# Nanobody mutations against an OmpR/PhoB-type domain-containing protein

Target, an OmpR/PhoB-type domain-containing protein: MAVVMDETTTSLVFARWTLHGDGRLTGVEADIQLAPKEGHVLRLLLASGGALMTKDRLLELAWPRGEVADESLTRCIYSLRKHLRADKGFIKTIYGKGYRFTCPVRTGDQPRAVAHVCAVCGQASNVQS

Starting nanobody, numbered sequentially rather than by an antibody scheme: DVQLVESGGGLVQAGGSLRLSCAASGFTFEIYVMYWGRQAPGKGREWVSGIDFDGDQTAYASSVKGRFTISRDNAKNTLYLQMNNLKPEDTALYYCAREGFTSGLPAYWGQGTQVTVSS

Predicted complex (target, then binder):
Amino acid sequence: MAVVMDETTTSLVFARWTLHGDGRLTGVEADIQLAPKEGHVLRLLLASGGALMTKDRLLELAWPRGEVADESLTRCIYSLRKHLRADKGFIKTIYGKGYRFTCPVRTGDQPRAVAHVCAVCGQASNVQS
Amino acid sequence: DVQLVESGGGLVQAGGSLRLSCAASGFTFEIYVMYWGRQAPGKGREWVSGIDFDGDQTAYASSVKGRFTISRDNAKNTLYLQMNNLKPEDTALYYCAREGFTSGLPAYWGQGTQVTVSS
Repeated sequence: MAVVMDETTTSLVFARWTLHGDGRLTGVEADIQLAPKEGHVLRLLLASGGALMTKDRLLELAWPRGEVADESLTRCIYSLRKHLRADKGFIKTIYGKGYRFTCPVRTGDQPRAVAHVCAVCGQASNVQS
Repeated sequence: DVQLVESGGGLVQAGGSLRLSCAASGFTFEIYVMYWGRQAPGKGREWVSGIDFDGDQTAYASSVKGRFTISRDNAKNTLYLQMNNLKPEDTALYYCAREGFTSGLPAYWGQGTQVTVSS
């Protein structure tokens, strides 16, 4: 399975969720417009391919001018986990370092691939290879 | 004005148990990862345990795994460390800490509570 490094307009699919290019996060009975920084942080996590995204890296990428309120990243992660409800465990804390996204991710426009069942939610996703 | 106040330390015989508490104020406790650390006499600080914002994820140093249990009560803004089967090498100043905004060492920590384990 491969995760394509994301462009800001590409839809990203994980389990039963889709993050659209305009920052809308949709799922089963959910249609949420993320705040701009929430959408940006989630996209960075989804595009990471399951790698550790350090707090420093997320701050550099999502707040490139470096001016950020003390709790900004922490509150973004908290808000994203709240939006994901039962799937909040897809965003894993790596103590002292940052976060990992644990569910397989694909783009919405990739060729057909063998479906994978997400270990956390048990739902099949259309993973492109 | 982040404040972290530890309590529950004391003198205990080897094999005994203690429960430490950390009362937090001055920040929104429920959104932060919290840690316990310790500092033995003449040694540097050692990370002991960590817990995610809602308690779903926990981690422990290998020296305490299976003996210590971290927990939190977000309604009471309180962090706990249950310490069982204590050993003399667990003697240390125990402190709670809140994660910082960047990677690395915690940005805020309390003054600590002393745990002394006699043989």

All structures, and all effects of mutations on binding, were computed rather than measured.

## CDR3 and the polar residues of CDR2

The first mutant carried S103L, in CDR3. The original serine made hydrogen bonds to the backbone of target K55 and K97, lay against K97, and used its own backbone to bond to target D56. Compared with the starting design, which served as the initial reference, S103L produced looser predicted binding. The mutant could not be placed on the target with confidence, so its contacts were unknown. Leucine has no hydroxyl and may have been too bulky so close to the target backbone.

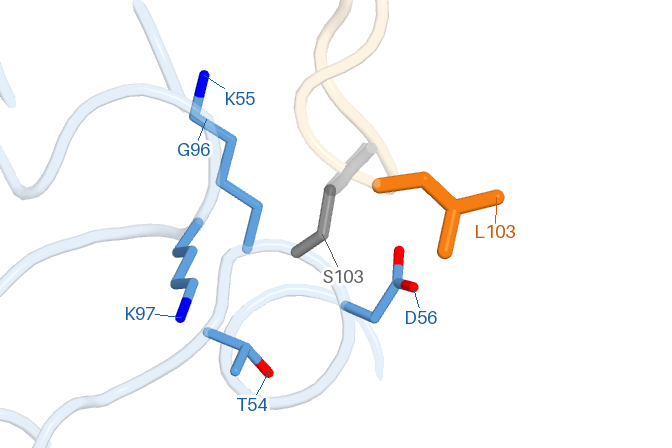
S103L near target T54, K55, D56, G96 and K97, with the old side chain in gray, the new one in orange and target residues in blue. Only one of the repeated predictions is pictured each time, with dashes for its possible hydrogen bonds; the text follows the consensus of the predictions, so the two can differ.

In CDR2, D56T replaced a binder aspartate that formed a salt bridge with target K88. When the binder underwent this mutation, the complex was predicted to form more readily, and the mutant became the reference. The threonine rested against K88. Elsewhere, binder T28 and I31 gained contacts with target E71, and the backbone of binder F101 bonded to target K55, while binder S103 lost its hydrogen bonds to target D56 and K97. The benefit may have come from this wider resettling of the interface.

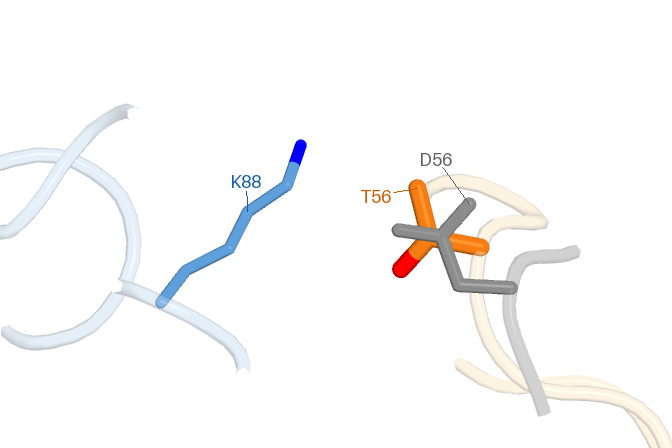
Binder mutation D56T beside target K88.

F101D put an acid in place of a CDR3 phenylalanine that lay against target L59, V68, A69 and D70 and bonded through its backbone to target K55. With F101D adopted, the target was expected to be held far more tightly, and this became the new reference. The aspartate made a hydrogen bond to the backbone of target E71, and binder T28 and D52 added contacts with target E71 and T93, respectively. These gains apparently outweighed both the nearby negative charge of target D70 and the loss of its salt bridge to binder R98.

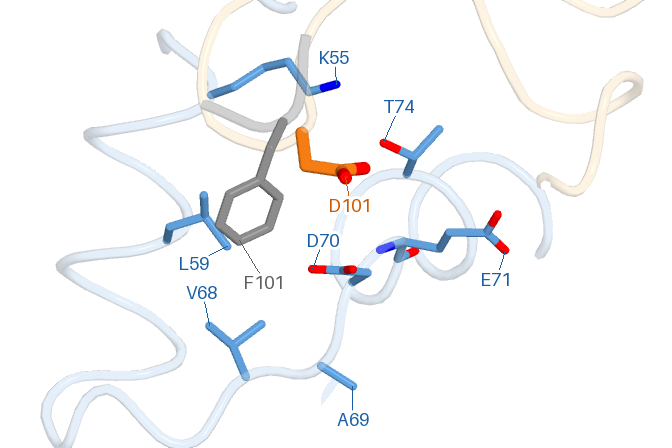
F101D among target K55, L59, V68, A69, D70, E71 and T74.

D101I then exchanged that aspartate, with its bond to the target E71 backbone, for a branched hydrophobic residue. Relative to the reference, it gave far looser predicted binding, so D101 stayed. The isoleucine touched target D70, and the salt bridge from binder R98 to D70 returned. Relieving the charge repulsion seemed to be worth much less than the hydrogen bond, which an isoleucine side chain cannot make.

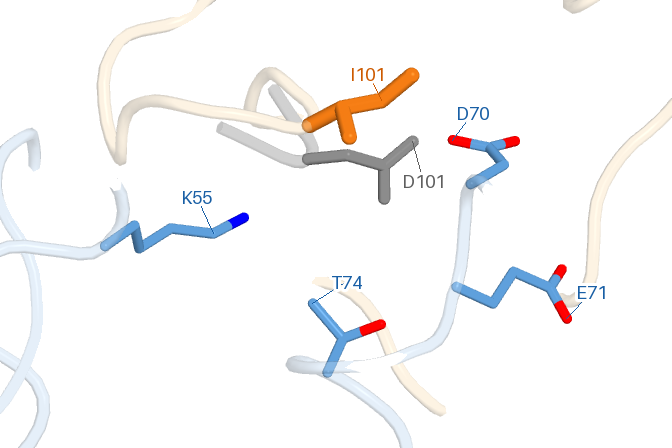
D101I with target K55, D70, E71 and T74.

Q57E altered a CDR2 glutamine that bonded to the backbone of target T93 and met target Y95 through both packing and a backbone hydrogen bond. After this change the modelled complex formed about as readily, and the reference was kept. The glutamate preserved the backbone bond to Y95 and traded the other contacts for a salt bridge with target K92, plausibly an even exchange.

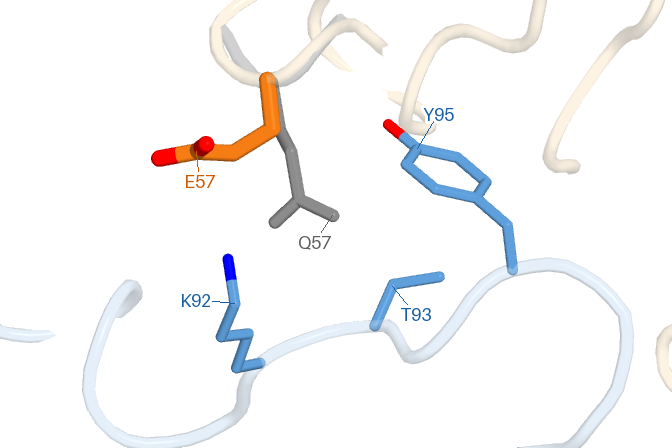
Q57E alongside target K92, T93 and Y95.

## The target helix from T74 to R81 and the surrounding lysines

F53E removed a CDR2 aromatic ring that rested on target Y78 and R81. With glutamate there, the target was predicted to be held far more weakly, and the mutation was dropped. E53 still touched both residues and even formed a salt bridge with R81, but neighbouring binder D52 lost its own bridge to R81 and its contacts with target T93. The new acid probably competed with D52 while offering less surface for packing than a ring.

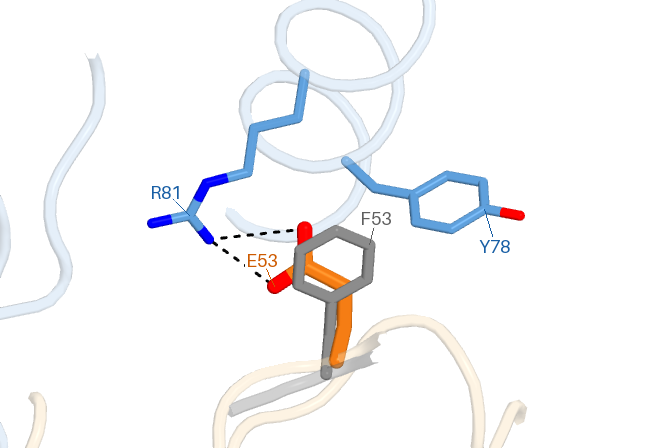
F53E next to target Y78 and R81.

Back in CDR3, S103Q lengthened a serine that by now only grazed target K55. It produced far looser modelled binding than the reference and was not retained. The glutamine bonded to target T54 and lay against T54, D56 and K97, and binder E99 and D101 also gained contacts. However, backbone hydrogen bonds from binder T102 to target D56 and from binder T28 to target E71 disappeared. Together with S103L, this suggested that a larger residue here, polar or not, disturbed the seating of the binder.

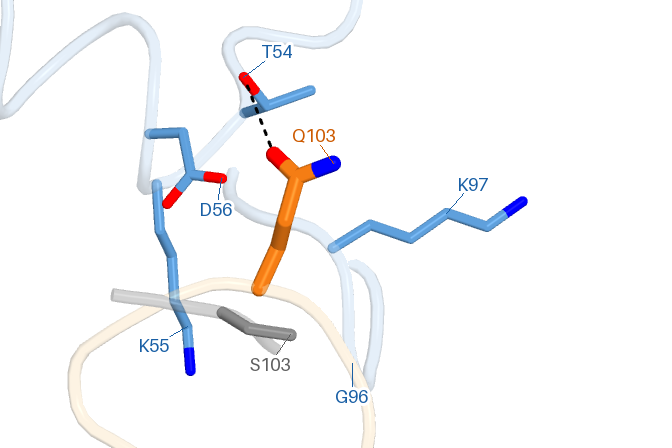
S103Q amid target T54, K55, D56, G96 and K97.

In CDR1, T28D replaced a threonine that made hydrogen bonds to target E71 and R75. When the binder took on this mutation, the complex was expected to form about as readily, so T28 remained. The aspartate lost the bonds to E71 but settled against R75 in a salt bridge, which may have made up the difference.

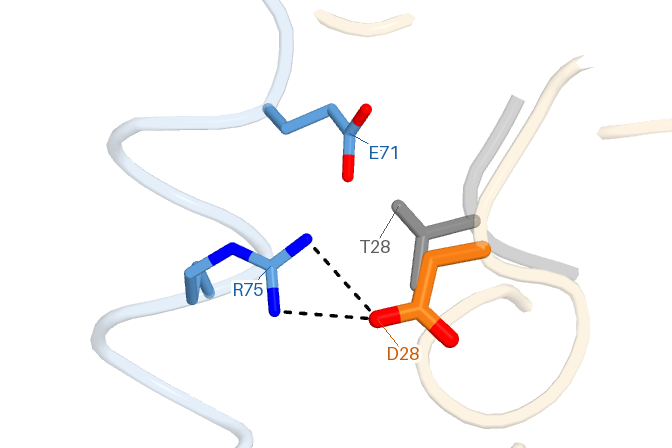
T28D with target E71 and R75.

D54S removed the CDR2 carboxylate that still formed a salt bridge with target K88. With serine in its place, the target was held more weakly in the prediction, and the reference stood. S54 found no lasting contact, and binder D52 again lost its hold on target R81 and T93. Binder D54 thus appeared both to pair with the lysine and to help keep its loop in position.

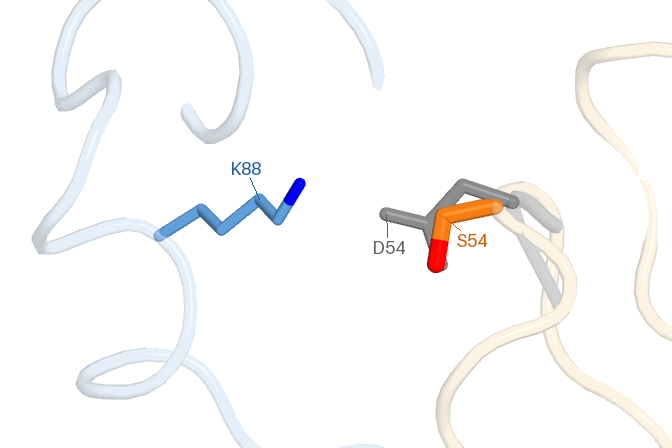
D54S beside target K88.

G104H added a side chain to a CDR3 glycine whose backbone bonded to that of target G96. Set against the reference, it yielded looser predicted binding and was discarded. The histidine touched target K55, G96, K97, G98 and Y99 and bonded to the G98 backbone, but the bond to G96 was gone, as was the packing of binder D52 against target T93. Glycine probably allowed a close backbone approach that the added contacts could not replace.

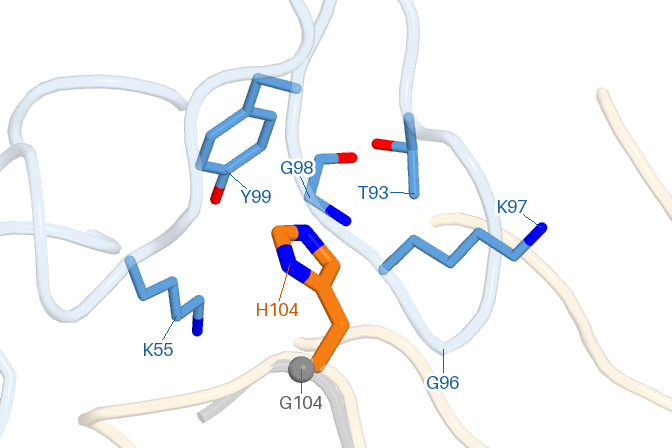
G104H among target K55, T93, G96, K97, G98 and Y99.

F53Y added a hydroxyl to the CDR2 ring lying on target Y78 and R81. Once the binder carried it, the complex was predicted to form more readily, and this mutant became the reference. Tyrosine touched the same residues, so the contacts alone did not explain the gain. Unlike glutamate, it preserved the aromatic surface without adding a charge, and its polar tip may have suited the charged surroundings.

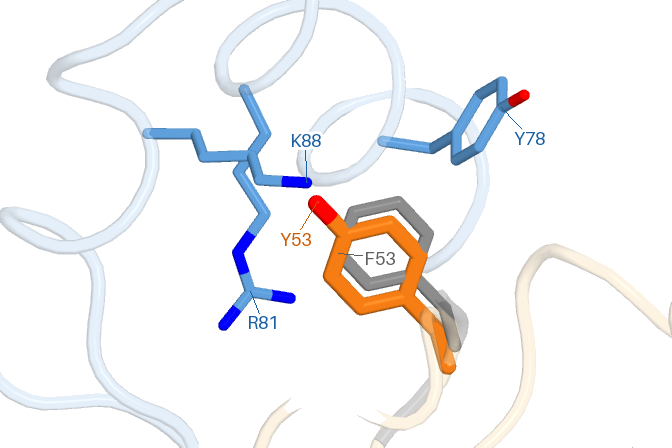
F53Y near target Y78, R81 and K88.

I31D placed a charge at a CDR1 position where isoleucine nestled among target E71, T74, R75 and Y78. Had it been adopted, the predicted hold on the target would have been far weaker. No reliable bound arrangement emerged, leaving no new contacts to inspect. A likely reason was that aspartate gave up hydrophobic packing against the helix and brought a carboxylate, which is costly to strip of water, close to target E71.

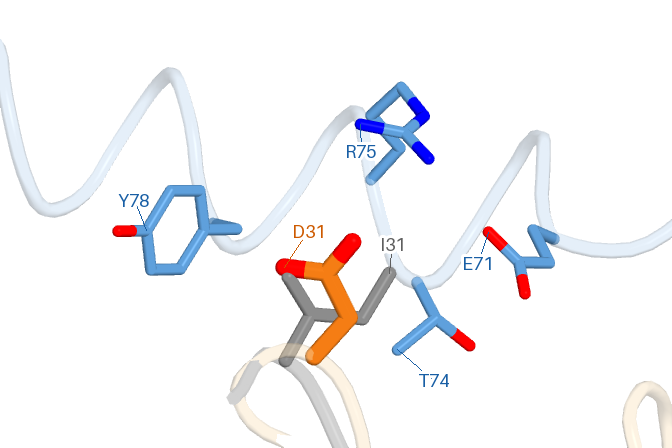
I31D laid onto the pose of the reference, with target E71, T74, R75 and Y78.

## Around the target loops at E71 and Y95

D101F restored the original CDR3 phenylalanine, now alongside binder Y53, in place of the aspartate that bonded to the target E71 backbone. The reversal produced looser computed binding than the reference, and D101 was kept. The ring lay against target A69 and D70, and binder R98 regained its salt bridge with D70. As with isoleucine, hydrophobic contact and that bridge seemed a poor substitute for the aspartate's hydrogen bond.

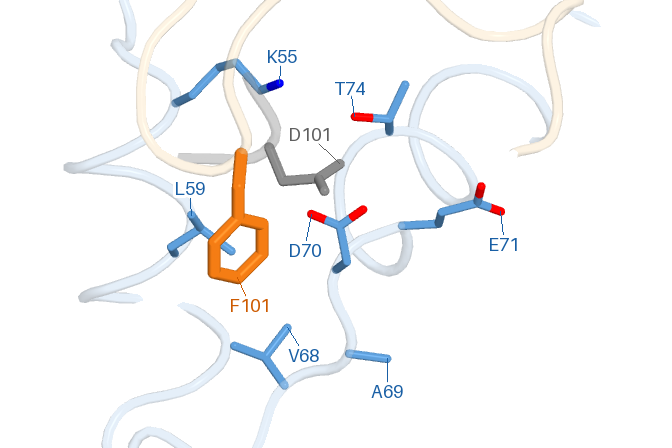
D101F with target K55, L59, V68, A69, D70, E71 and T74.

G100E changed the adjacent CDR3 glycine, whose backbone bonded to target K55. With this mutation in the binder, the complex was modelled as forming about as readily, and the reference did not change. E100 kept the backbone bond and gained no side-chain contact, although binder G104 lost its bond to target G96. The side chain presumably pointed away from the target, which would explain why there was room for it.

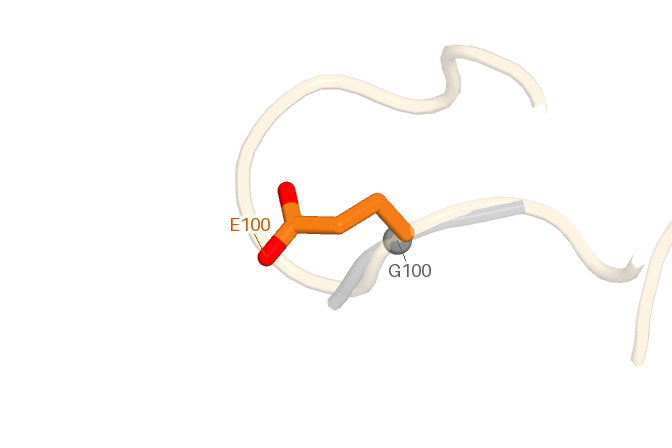
G100E, with no target residue close enough to be drawn.

T28Y brought a large ring to the CDR1 site where threonine bonded to target E71 and R75. With tyrosine installed, the target was expected to be held more weakly, so the threonine stayed. Y28 merely leaned on R75. Both tyrosine and aspartate gave up the bonds to E71, but only aspartate supplied a salt bridge in return, which may account for their different outcomes.

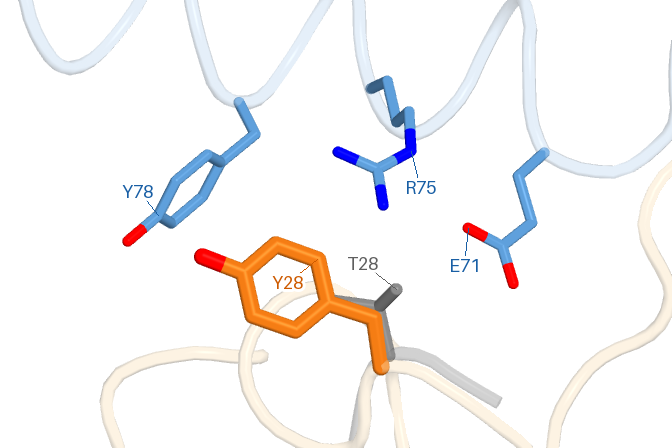
T28Y near target E71, R75 and Y78.

I51L swapped a CDR2 isoleucine, which only brushed target Y95, for its isomer. Predicted binding was about equivalent to that of the reference, and the mutation was not carried forward. Leucine made the same marginal contact, so the branching of this side chain probably mattered little to the interface.

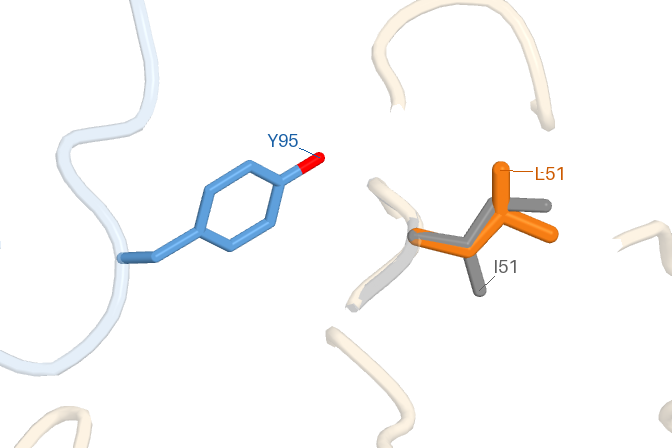
I51L beside target Y95.

## The whole interface

The best design carried F53Y+D56T+F101D and was predicted to bind far more tightly than the starting nanobody, through a confidently modelled interface.

Final sequence: DVQLVESGGGLVQAGGSLRLSCAASGFTFEIYVMYWGRQAPGKGREWVSGIDYDGTQTAYASSVKGRFTISRDNAKNTLYLQMNNLKPEDTALYYCAREGDTSGLPAYWGQGTQVTVSS

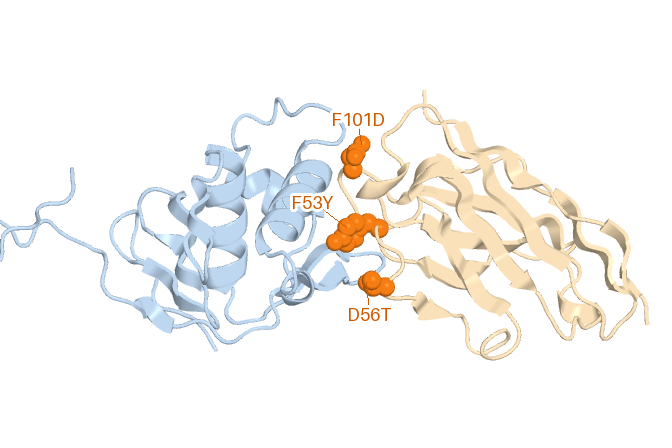
The final complex, with the target in pale blue, the binder in pale orange and the side chains changed by F53Y+D56T+F101D as orange spheres.

Along the target helix from T74 to R81, the predictions favored hydrophobic packing from binder I31 and an aromatic ring at binder position 53, preferably tyrosine. Binder position 28 was best served by a short polar residue, threonine or aspartate, able to bond to target R75. In CDR2, the favored arrangement paired binder D52 with target R81 and binder D54 with target K88, with a neutral threonine at binder position 56. Binder V33, Y35 and A59 lay against target Y95, although these residues, like D52, were never varied.

In CDR3, the predictions favored aspartate at position 101, which reached the target E71 backbone and gave the largest single improvement, along with a small serine at 103 and glycine at 104. Binder positions 51, 57 and 100 tolerated the substitutions tried. The changes to avoid were acids at the packing positions 31 and 53, hydrophobic residues at 101, loss of the acid at 54, and bulk at 28, 103 or 104. Extra contacts often failed to improve predicted binding when they came at the expense of backbone hydrogen bonds or of the interactions around binder D52.